Client: The target is a bacterial ABM domain-containing protein, with this sequence: MHARTSVLELAVFTVKPEARADMPILRMQLRAVIAQFPGLIDYQPFSPMDGDDRFVDIAHWQDLASAQAVAQAFAEGDARFAPYMAAIEELQLMQHFLPG

The starting design is a 91-residue minibinder: ETKGERLAKEIFEYLLEINNAGGEVPPEEFERLTKVAISILEEAAKESKNPEEKKMLEKAVKVLKKVHELIKKGDFEGVRKELEKFLKENQ

Co-folded model of the target and the binder:
């Protein structure tokens, strides 16, 4: 039972070539969307190294329930995520982790 | 400051950085990014339930539509002035 333990959310994904230049603006919008959900501690976006095409989003949530609520909204196609979802070519990993 | 207000300011700061980079981003790409920004802020304004936030977001959209036209004309000094004015007025 991890009701009061913070949770890391890790997403690894590629984006459509035509959306790559949009990612800074799309990430600003994503931050505003996820901040509307309870429990967001922090959001840290990462871009691919040279020669790679994988983006990483890391978020920390106050508890598992908070992390699951946002992940469920994303999976169900909540309209607030539509611009970000439209940019994604392949979601390779979306998982929650306990602190080390 | 609301999340929508912060979003608008961050977008304006980003577009100002692009404009100040003096052609590192081709004008057509800058125009496209500005249209993306308009779309995002229009949606945020539509979804806002805070009247003060909604008013600020609607103003932001209006300014970016002017910026979009200025980019099309190649008036990048005008772009700078509009973006800076908005940021100053909404500190």
């Amino acid at each position: 039972m991890h009701a009061r333990t913070s949770v890391l959310e890790l997403a690894v994904f590629t984006v459509k070539p035509e959306a790559r230049a949009d990612m800074p603006i799309l990430r600003m919008q994503l931050r505003a969307v996820i901040a509307q959900f309870p429990g967001l501690i922090d959001y840290q976006p990462f871009s691919p190294m040279d020669g790679d095409d994988r983006f990483v989003d890391i978020a920390h949530w106050q508890d598992l329930a908070s992390a699951q609520a946002v992940a469920q909204a994303f999976a169900e196609g909540d309209a607030r995520f539509a611009p970000y979802m439209a940019a994604i070519e392949e979601l390779q990993l979306m998982q929650h982790f306990l602190p080390g | 400051e609301t999340k929508g207000e912060r979003l608008a300011k961050e977008i304006f700061e980003y577009l100002l950085e692009i404009n100040n980079a003096g052609g590192e981003v081709p004008p057509e790409e800058f125009e496209r990014l500005t249209k993306v920004a308009i779309s995002i802020l229009e949606e945020a304004a539509k979804e806002s339930k805070n009247p003060e936030e909604k008013k600020m977001l609607e103003k932001a959209v209006k300014v970016l539509k002017k910026v979009h036209e200025l980019i099309k004309k190649g008036d990048f000094e005008g772009v700078r002035k509009e973006l800076e004015k908005f940021l100053k007025e909404n500190q």

Where does it sit?

Consultant: Its first two helices lie against a helical stretch of the target, from Ala21 to Gln36. All the complexes here are computed models, and the binding outcomes are predictions drawn from them, not measurements. Each mutant is compared with the incumbent, the best design so far.

Client: Binder Lys3, in the first helix, rests against target Ala35. If the binder carried Lys3 to Ile, would its binding get stronger?

Consultant: Yes, it is predicted to get much stronger, and this mutant becomes the incumbent. Ile3 touches target Ala32 as well as Ala35, while binder Leu7 loses target Gln29. Covering the small alanines may help, as may removing a positive charge.

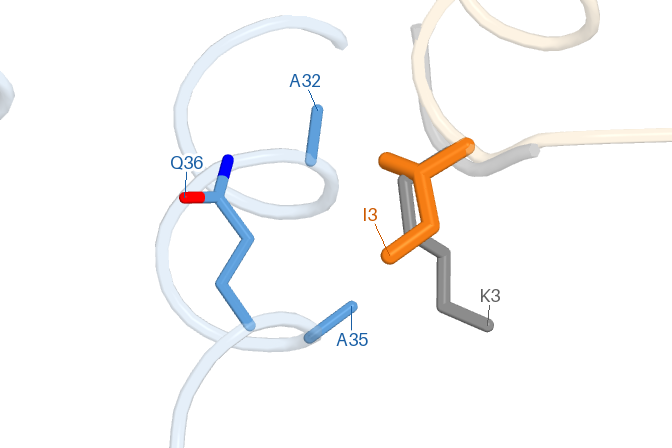
Lys3 to Ile, with the old side chain gray, the new one orange, and target Ala32, Ala35 and Gln36 blue. These views use one predicted model apiece and draw its polar contacts as dashes; some don't hold up in repeat predictions, and the text doesn't count them.

Client: In the binder's second helix, Leu33 touches target Asp22 and Ile25, and Ile40 touches target Ile25 and Gln29. With Leu33 to Tyr and Ile40 to Trp, would you call the result stronger or weaker?

Consultant: Much weaker, by prediction, with no reliable placement on the target. Two large aromatics probably crowd the interface, though neither can be blamed separately.

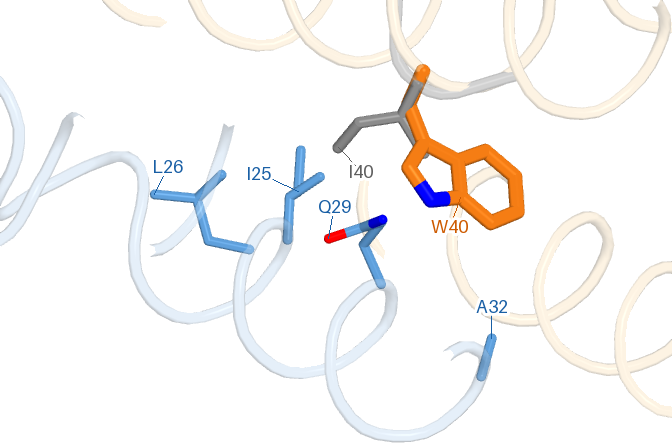
Ile40 to Trp, overlaid on the earlier pose, with target Ile25, Leu26, Gln29 and Ala32.

Client: Binder Glu10, in the first helix, contacts target Met28. What happens with Glu10 to Lys plus Leu33 to Ile, at the position facing target Asp22 and Ile25?

Consultant: Predicted binding deteriorates sharply. Lys10 only grazes Met28, and Ile33 hardly reaches target Ala21, Asp22 and Ile25. Either the reversed charge or isoleucine's branching near the backbone could loosen the fit.

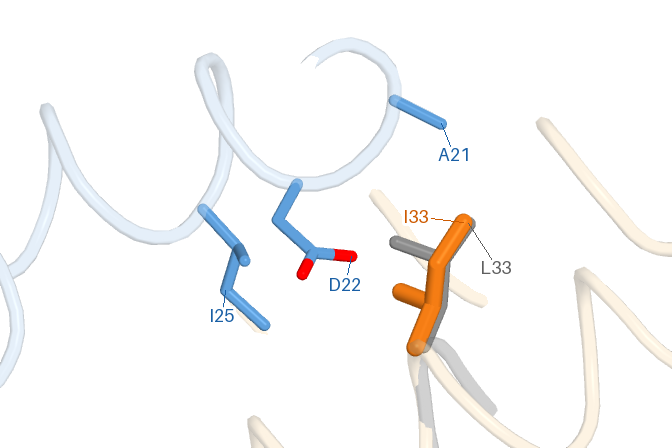
Leu33 to Ile, with target Ala21, Asp22 and Ile25.

Client: Binder Ile40 meets target Ile25 and Gln29, while His68, in the binder's third helix, has no steady target contact. Is Ile40 to Val with His68 to Val worse than the incumbent?

Consultant: No, it is predicted to be better, and both changes carry forward. Val40 keeps both partners and binder Val36 gains target Ile25, while binder Ile11 and Glu29 ease away from target Ile25 and Ala21, respectively. A smaller residue 40 may let the helix settle, but Val68 could contribute through the binder's fold.

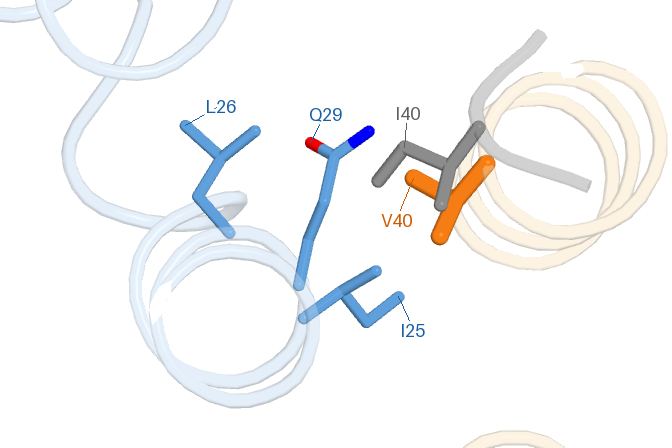
Ile40 to Val, with target Ile25, Leu26 and Gln29.

Client: Binder Val40 now lies against target Ile25 and Gln29. Does the Val40 to Leu mutant bind more tightly than the incumbent?

Consultant: No; modelled binding is weaker. Leu40 keeps those contacts and adds target Pro83, and binder Ile11 regains Ile25 as binder Val36 loses it. The longer side chain may prop the second helix away, despite reaching more of the target.

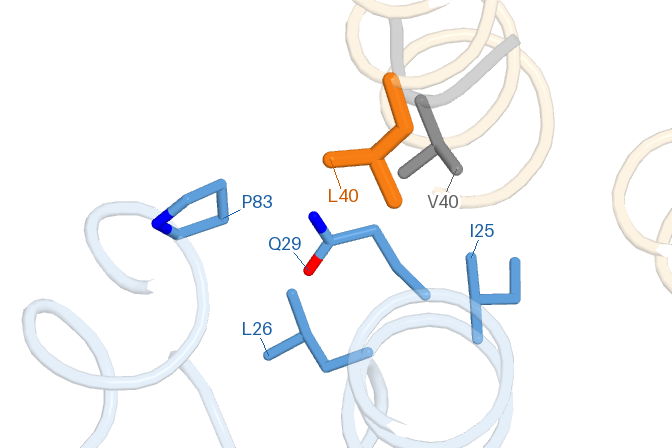
Val40 to Leu, with target Ile25, Leu26, Gln29 and Pro83.

Client: In the incumbent, Ile3 touches target Ala32, Ala35 and Gln36. How would you characterise the impact of Ile3 to Phe on the bound state?

Consultant: The modelled bound state is strongly destabilised. Phe3 trades target Ala35 for Val33, and binder Leu7 loses target Ala32. The ring seems too bulky to share this patch with Leu7.

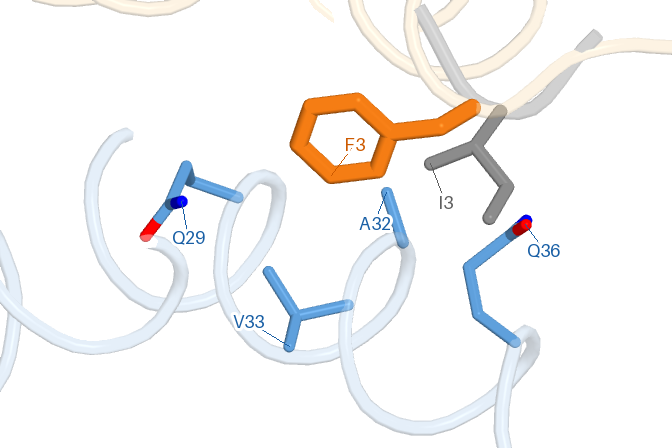
Ile3 to Phe, with the old binder overlaid on the new pose beside target Gln29, Ala32, Val33 and Gln36.

Client: Binder Leu33 now leans on target Ile25. If the binder carried Leu33 to His, would binding get stronger?

Consultant: No, it is expected to weaken instead. His33 leaves Ile25 to touch target Ala21 and hydrogen-bond to its backbone. Binder Val36 gains target Asp22, but binder Glu10 loses target Met28. The hydrogen bond apparently fails to repay the lost nonpolar contact.

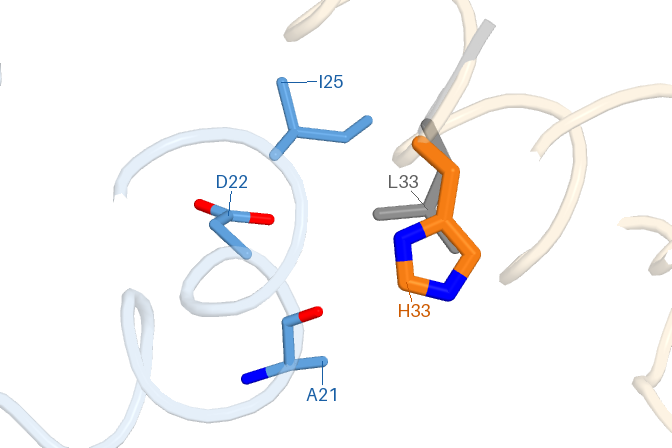
Leu33 to His, with target Ala21, Asp22 and Ile25.

Client: Tyr14, in the binder's first helix, covers target Pro24, Ile25 and Met28. Would Tyr14 to Lys make a stronger or weaker binder?

Consultant: A far weaker one, according to the prediction. Lys14 keeps Pro24 and Met28, but both it and binder Val40 miss Ile25. Binder Arg32 gains a hydrogen bond to the backbone of target Glu18. A flexible, charged chain is probably a poor substitute for a broad ring on this hydrophobic patch.

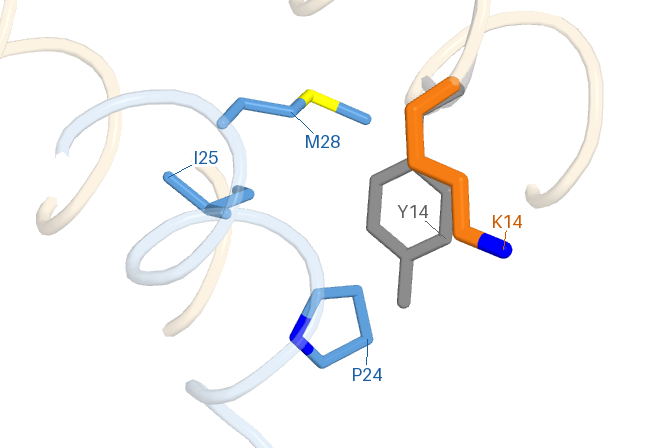
Tyr14 to Lys, with target Pro24, Ile25 and Met28.

Client: Binder Ile11, also in the first helix, only brushes target Ile25 and Met28. What happens with Ile11 to Met?

Consultant: Predicted binding stays about level, so the incumbent remains. Met11 makes fuller contact with both, while binder Val40 loses Ile25. The gain and loss may simply cancel.

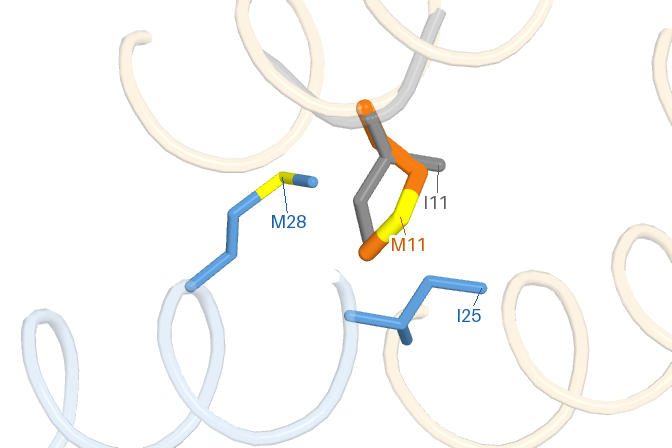
Ile11 to Met, with target Ile25 and Met28.

Client: Binder Leu7, in the first helix, touches target Met28 and Ala32, and binder Glu10 shares Met28. Is Leu7 to Val with Glu10 to Leu worse than the incumbent?

Consultant: Yes, far worse in the prediction, and no dependable bound arrangement emerges. Valine may be too short to span the patch, or the glutamate's charge may matter; this pair cannot distinguish them.

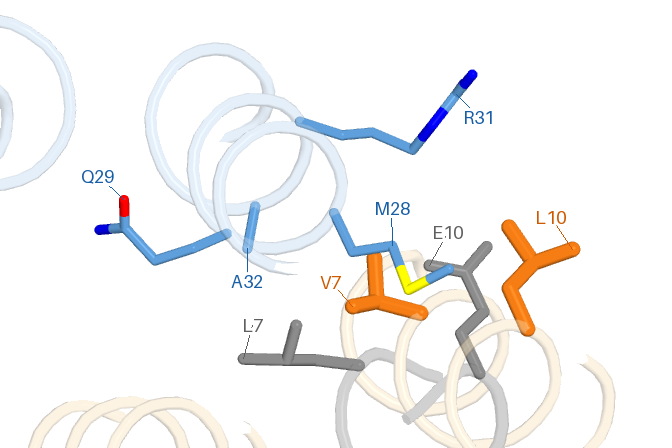
Leu7 to Val and Glu10 to Leu, with target Met28, Gln29, Arg31 and Ala32.

Client: Arg32, in the binder's second helix, forms a salt bridge with target Asp22. Does the Arg32 to Tyr mutant bind more tightly?

Consultant: No; computed binding is much weaker. Tyr32 finds no lasting contact, binder Ile3 loses target Gln36, and binder Val40 loses target Ile25. Those distant losses suggest that the salt bridge helps position the whole binder.

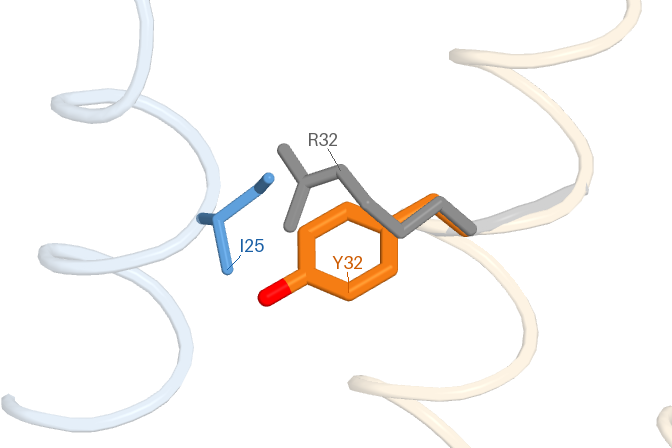
Arg32 to Tyr, with the old binder overlaid on the new pose beside target Ile25.

Client: On that same binder helix, Glu29 skims target Ala21, and Val40 meets target Ile25 and Gln29. How do Glu29 to Lys and Val40 to Ile together affect the bound state?

Consultant: It is predicted to be greatly destabilised. Lys29 has no steady partner, while Ile40 retains both contacts. Binder Val36 loses Ile25, and binder Arg32 gains a hydrogen bond to the backbone of target Glu18. The Val36 loss echoes the Leu40 mutant and suggests crowding, but the charge reversal could also be responsible.

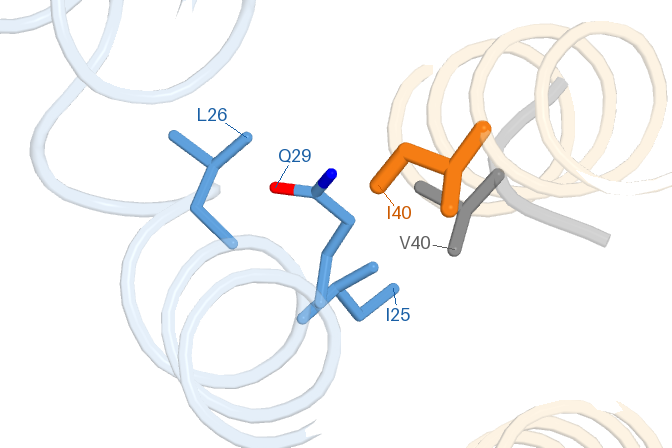
Val40 to Ile, with target Ile25, Leu26 and Gln29.

Client: Binder Arg32 pairs with target Asp22, and Ala37, further along the binder's helix, just reaches target Ile25. Would Arg32 to Glu with Ala37 to Gly strengthen binding?

Consultant: No, it is predicted to weaken greatly. Glu32 puts a negative charge beside Asp22, and Gly37 still only grazes Ile25. Binder Ile3 loses target Gln36, and binder Val40 loses Ile25. Repulsion is a likely cause, though glycine may also loosen the helix.

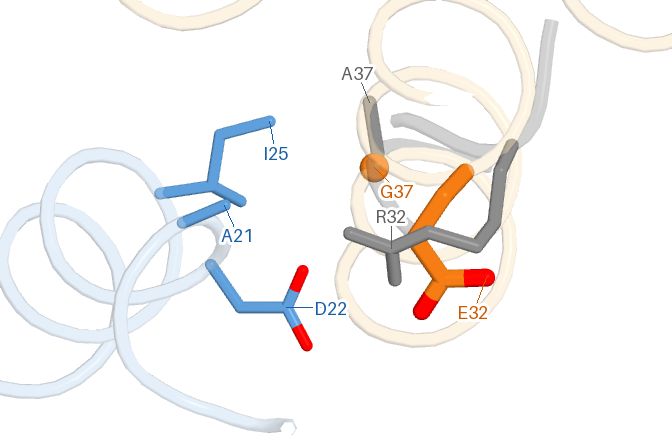
Arg32 to Glu and Ala37 to Gly, with target Ala21, Asp22 and Ile25.

Client: Binder Val36, in the second helix, sits against target Ile25. With Val36 to Leu, would you call the result stronger or weaker?

Consultant: Stronger, by prediction, making this the new incumbent. Leu36 keeps Ile25 and also reaches target Asp22. Its extra carbon probably fills available space without displacing neighbouring contacts.

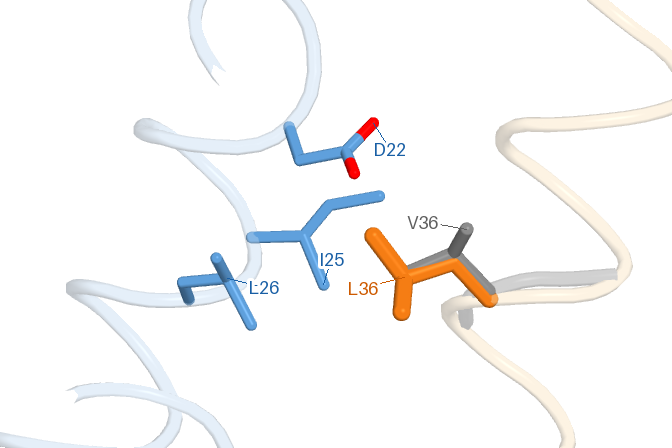
Val36 to Leu, with target Asp22, Ile25 and Leu26.

Client: Binder Ile11 now lightly touches target Met28, while binder Tyr14 spans target Pro24, Ile25 and Met28. What happens with Ile11 to Pro and Tyr14 to Met?

Consultant: Binding is expected to deteriorate severely, and the binder's placement becomes uncertain. Proline can break a helix and methionine lacks the flat ring, so either or both may be at fault.

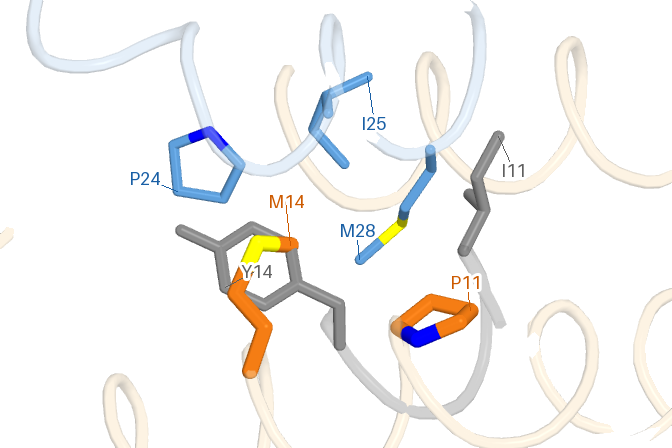
Tyr14 to Met and Ile11 to Pro, with target Pro24, Ile25 and Met28.

Client: Binder Ala37 makes only glancing contact with target Ile25. Is the Ala37 to Met mutant worse than the incumbent?

Consultant: Yes, it is predicted to be far worse. There is no trustworthy pose, so contacts cannot explain it. Plausibly, this position has too little room for a long side chain.

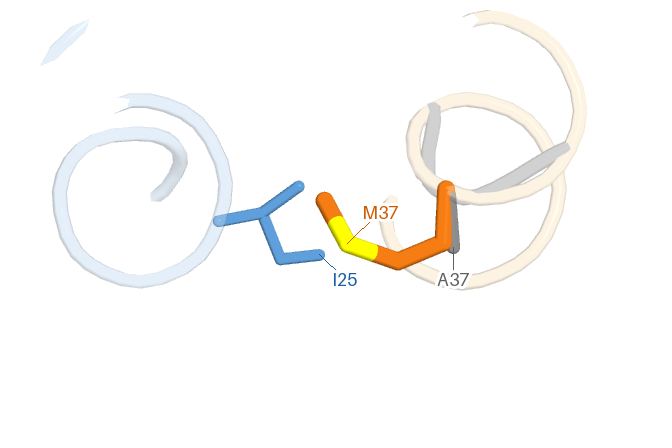
Ala37 to Met, overlaid on the earlier pose, with target Ile25.

Client: Binder Leu7 rests on target Met28 and Ala32. Does the Leu7 to Tyr mutant bind more tightly than the incumbent?

Consultant: No; predicted binding is much weaker. Tyr7 touches target Met28, Arg31 and Tyr43 and hydrogen-bonds to Arg31. However, the pose shifts, with binder Ile3 losing target Gln36 and binder Glu10 losing Met28. Accommodating the ring seems to cost more than its new contacts return.

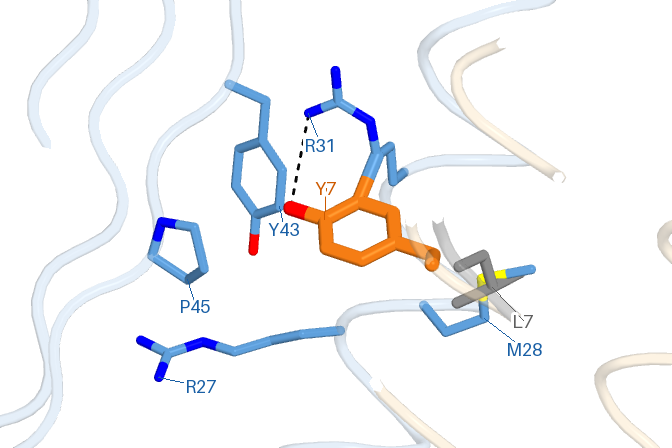
Leu7 to Tyr, with the old binder overlaid on the new pose beside target Arg27, Met28, Arg31, Tyr43 and Pro45.

Client: Binder Ile3 still contacts target Ala32, Ala35 and Gln36. How would you characterise the impact of Ile3 to Glu?

Consultant: The predicted stability of the bound state is essentially unaltered, and Ile3 stays. Glu3 touches only Ala35, so the contacts do not explain the tie. It suggests that isoleucine's advantage over lysine owes more to removing positive charge, perhaps unwelcome near target Arg31, than to added packing.

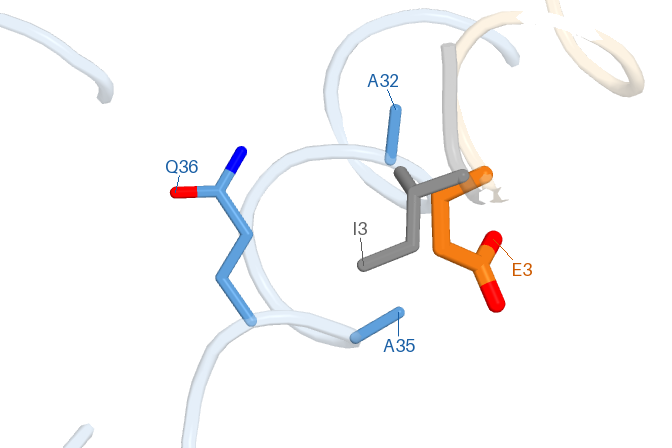
Ile3 to Glu, with target Ala32, Ala35 and Gln36.

Client: Which design comes out best overall?

Consultant: The one combining Lys3 to Ile, Val36 to Leu, Ile40 to Val and His68 to Val. It is predicted to bind far better than the start, with a confidently modelled interface, although binder Arg6 lies near the like-charged target Arg31.

Its sequence is: ETIGERLAKEIFEYLLEINNAGGEVPPEEFERLTKLAISVLEEAAKESKNPEEKKMLEKAVKVLKKVVELIKKGDFEGVRKELEKFLKENQ

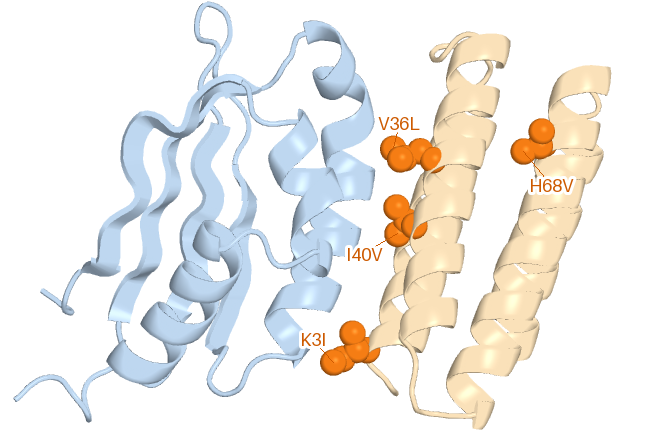
The final complex, with the target pale blue, the binder pale orange and side chains that differ from the start as orange spheres.

Client: So what does this target want from a binder?

Consultant: The predictions favor closely fitted, largely nonpolar cover over target Pro24, Ile25, Met28 and Ala32, with a salt bridge from binder Arg32 to target Asp22. On the binder's first helix, that means the ring of Tyr14 and the medium-sized Leu7, with Glu10 also against target Met28. Position 3 accepts isoleucine or glutamate, and position 11 isoleucine or methionine. On the second helix, they favor leucines at 33 and 36 around target Ile25, a small alanine at 37, and a compact valine at 40 against target Gln29.

They argue against lysine at binder positions 3 and 14, aromatic rings at 3 and 7, histidine at 33, longer side chains at 37 and 40, and giving up Arg32. An added contact or hydrogen bond tends to bring no predicted gain when it unseats the packing around it.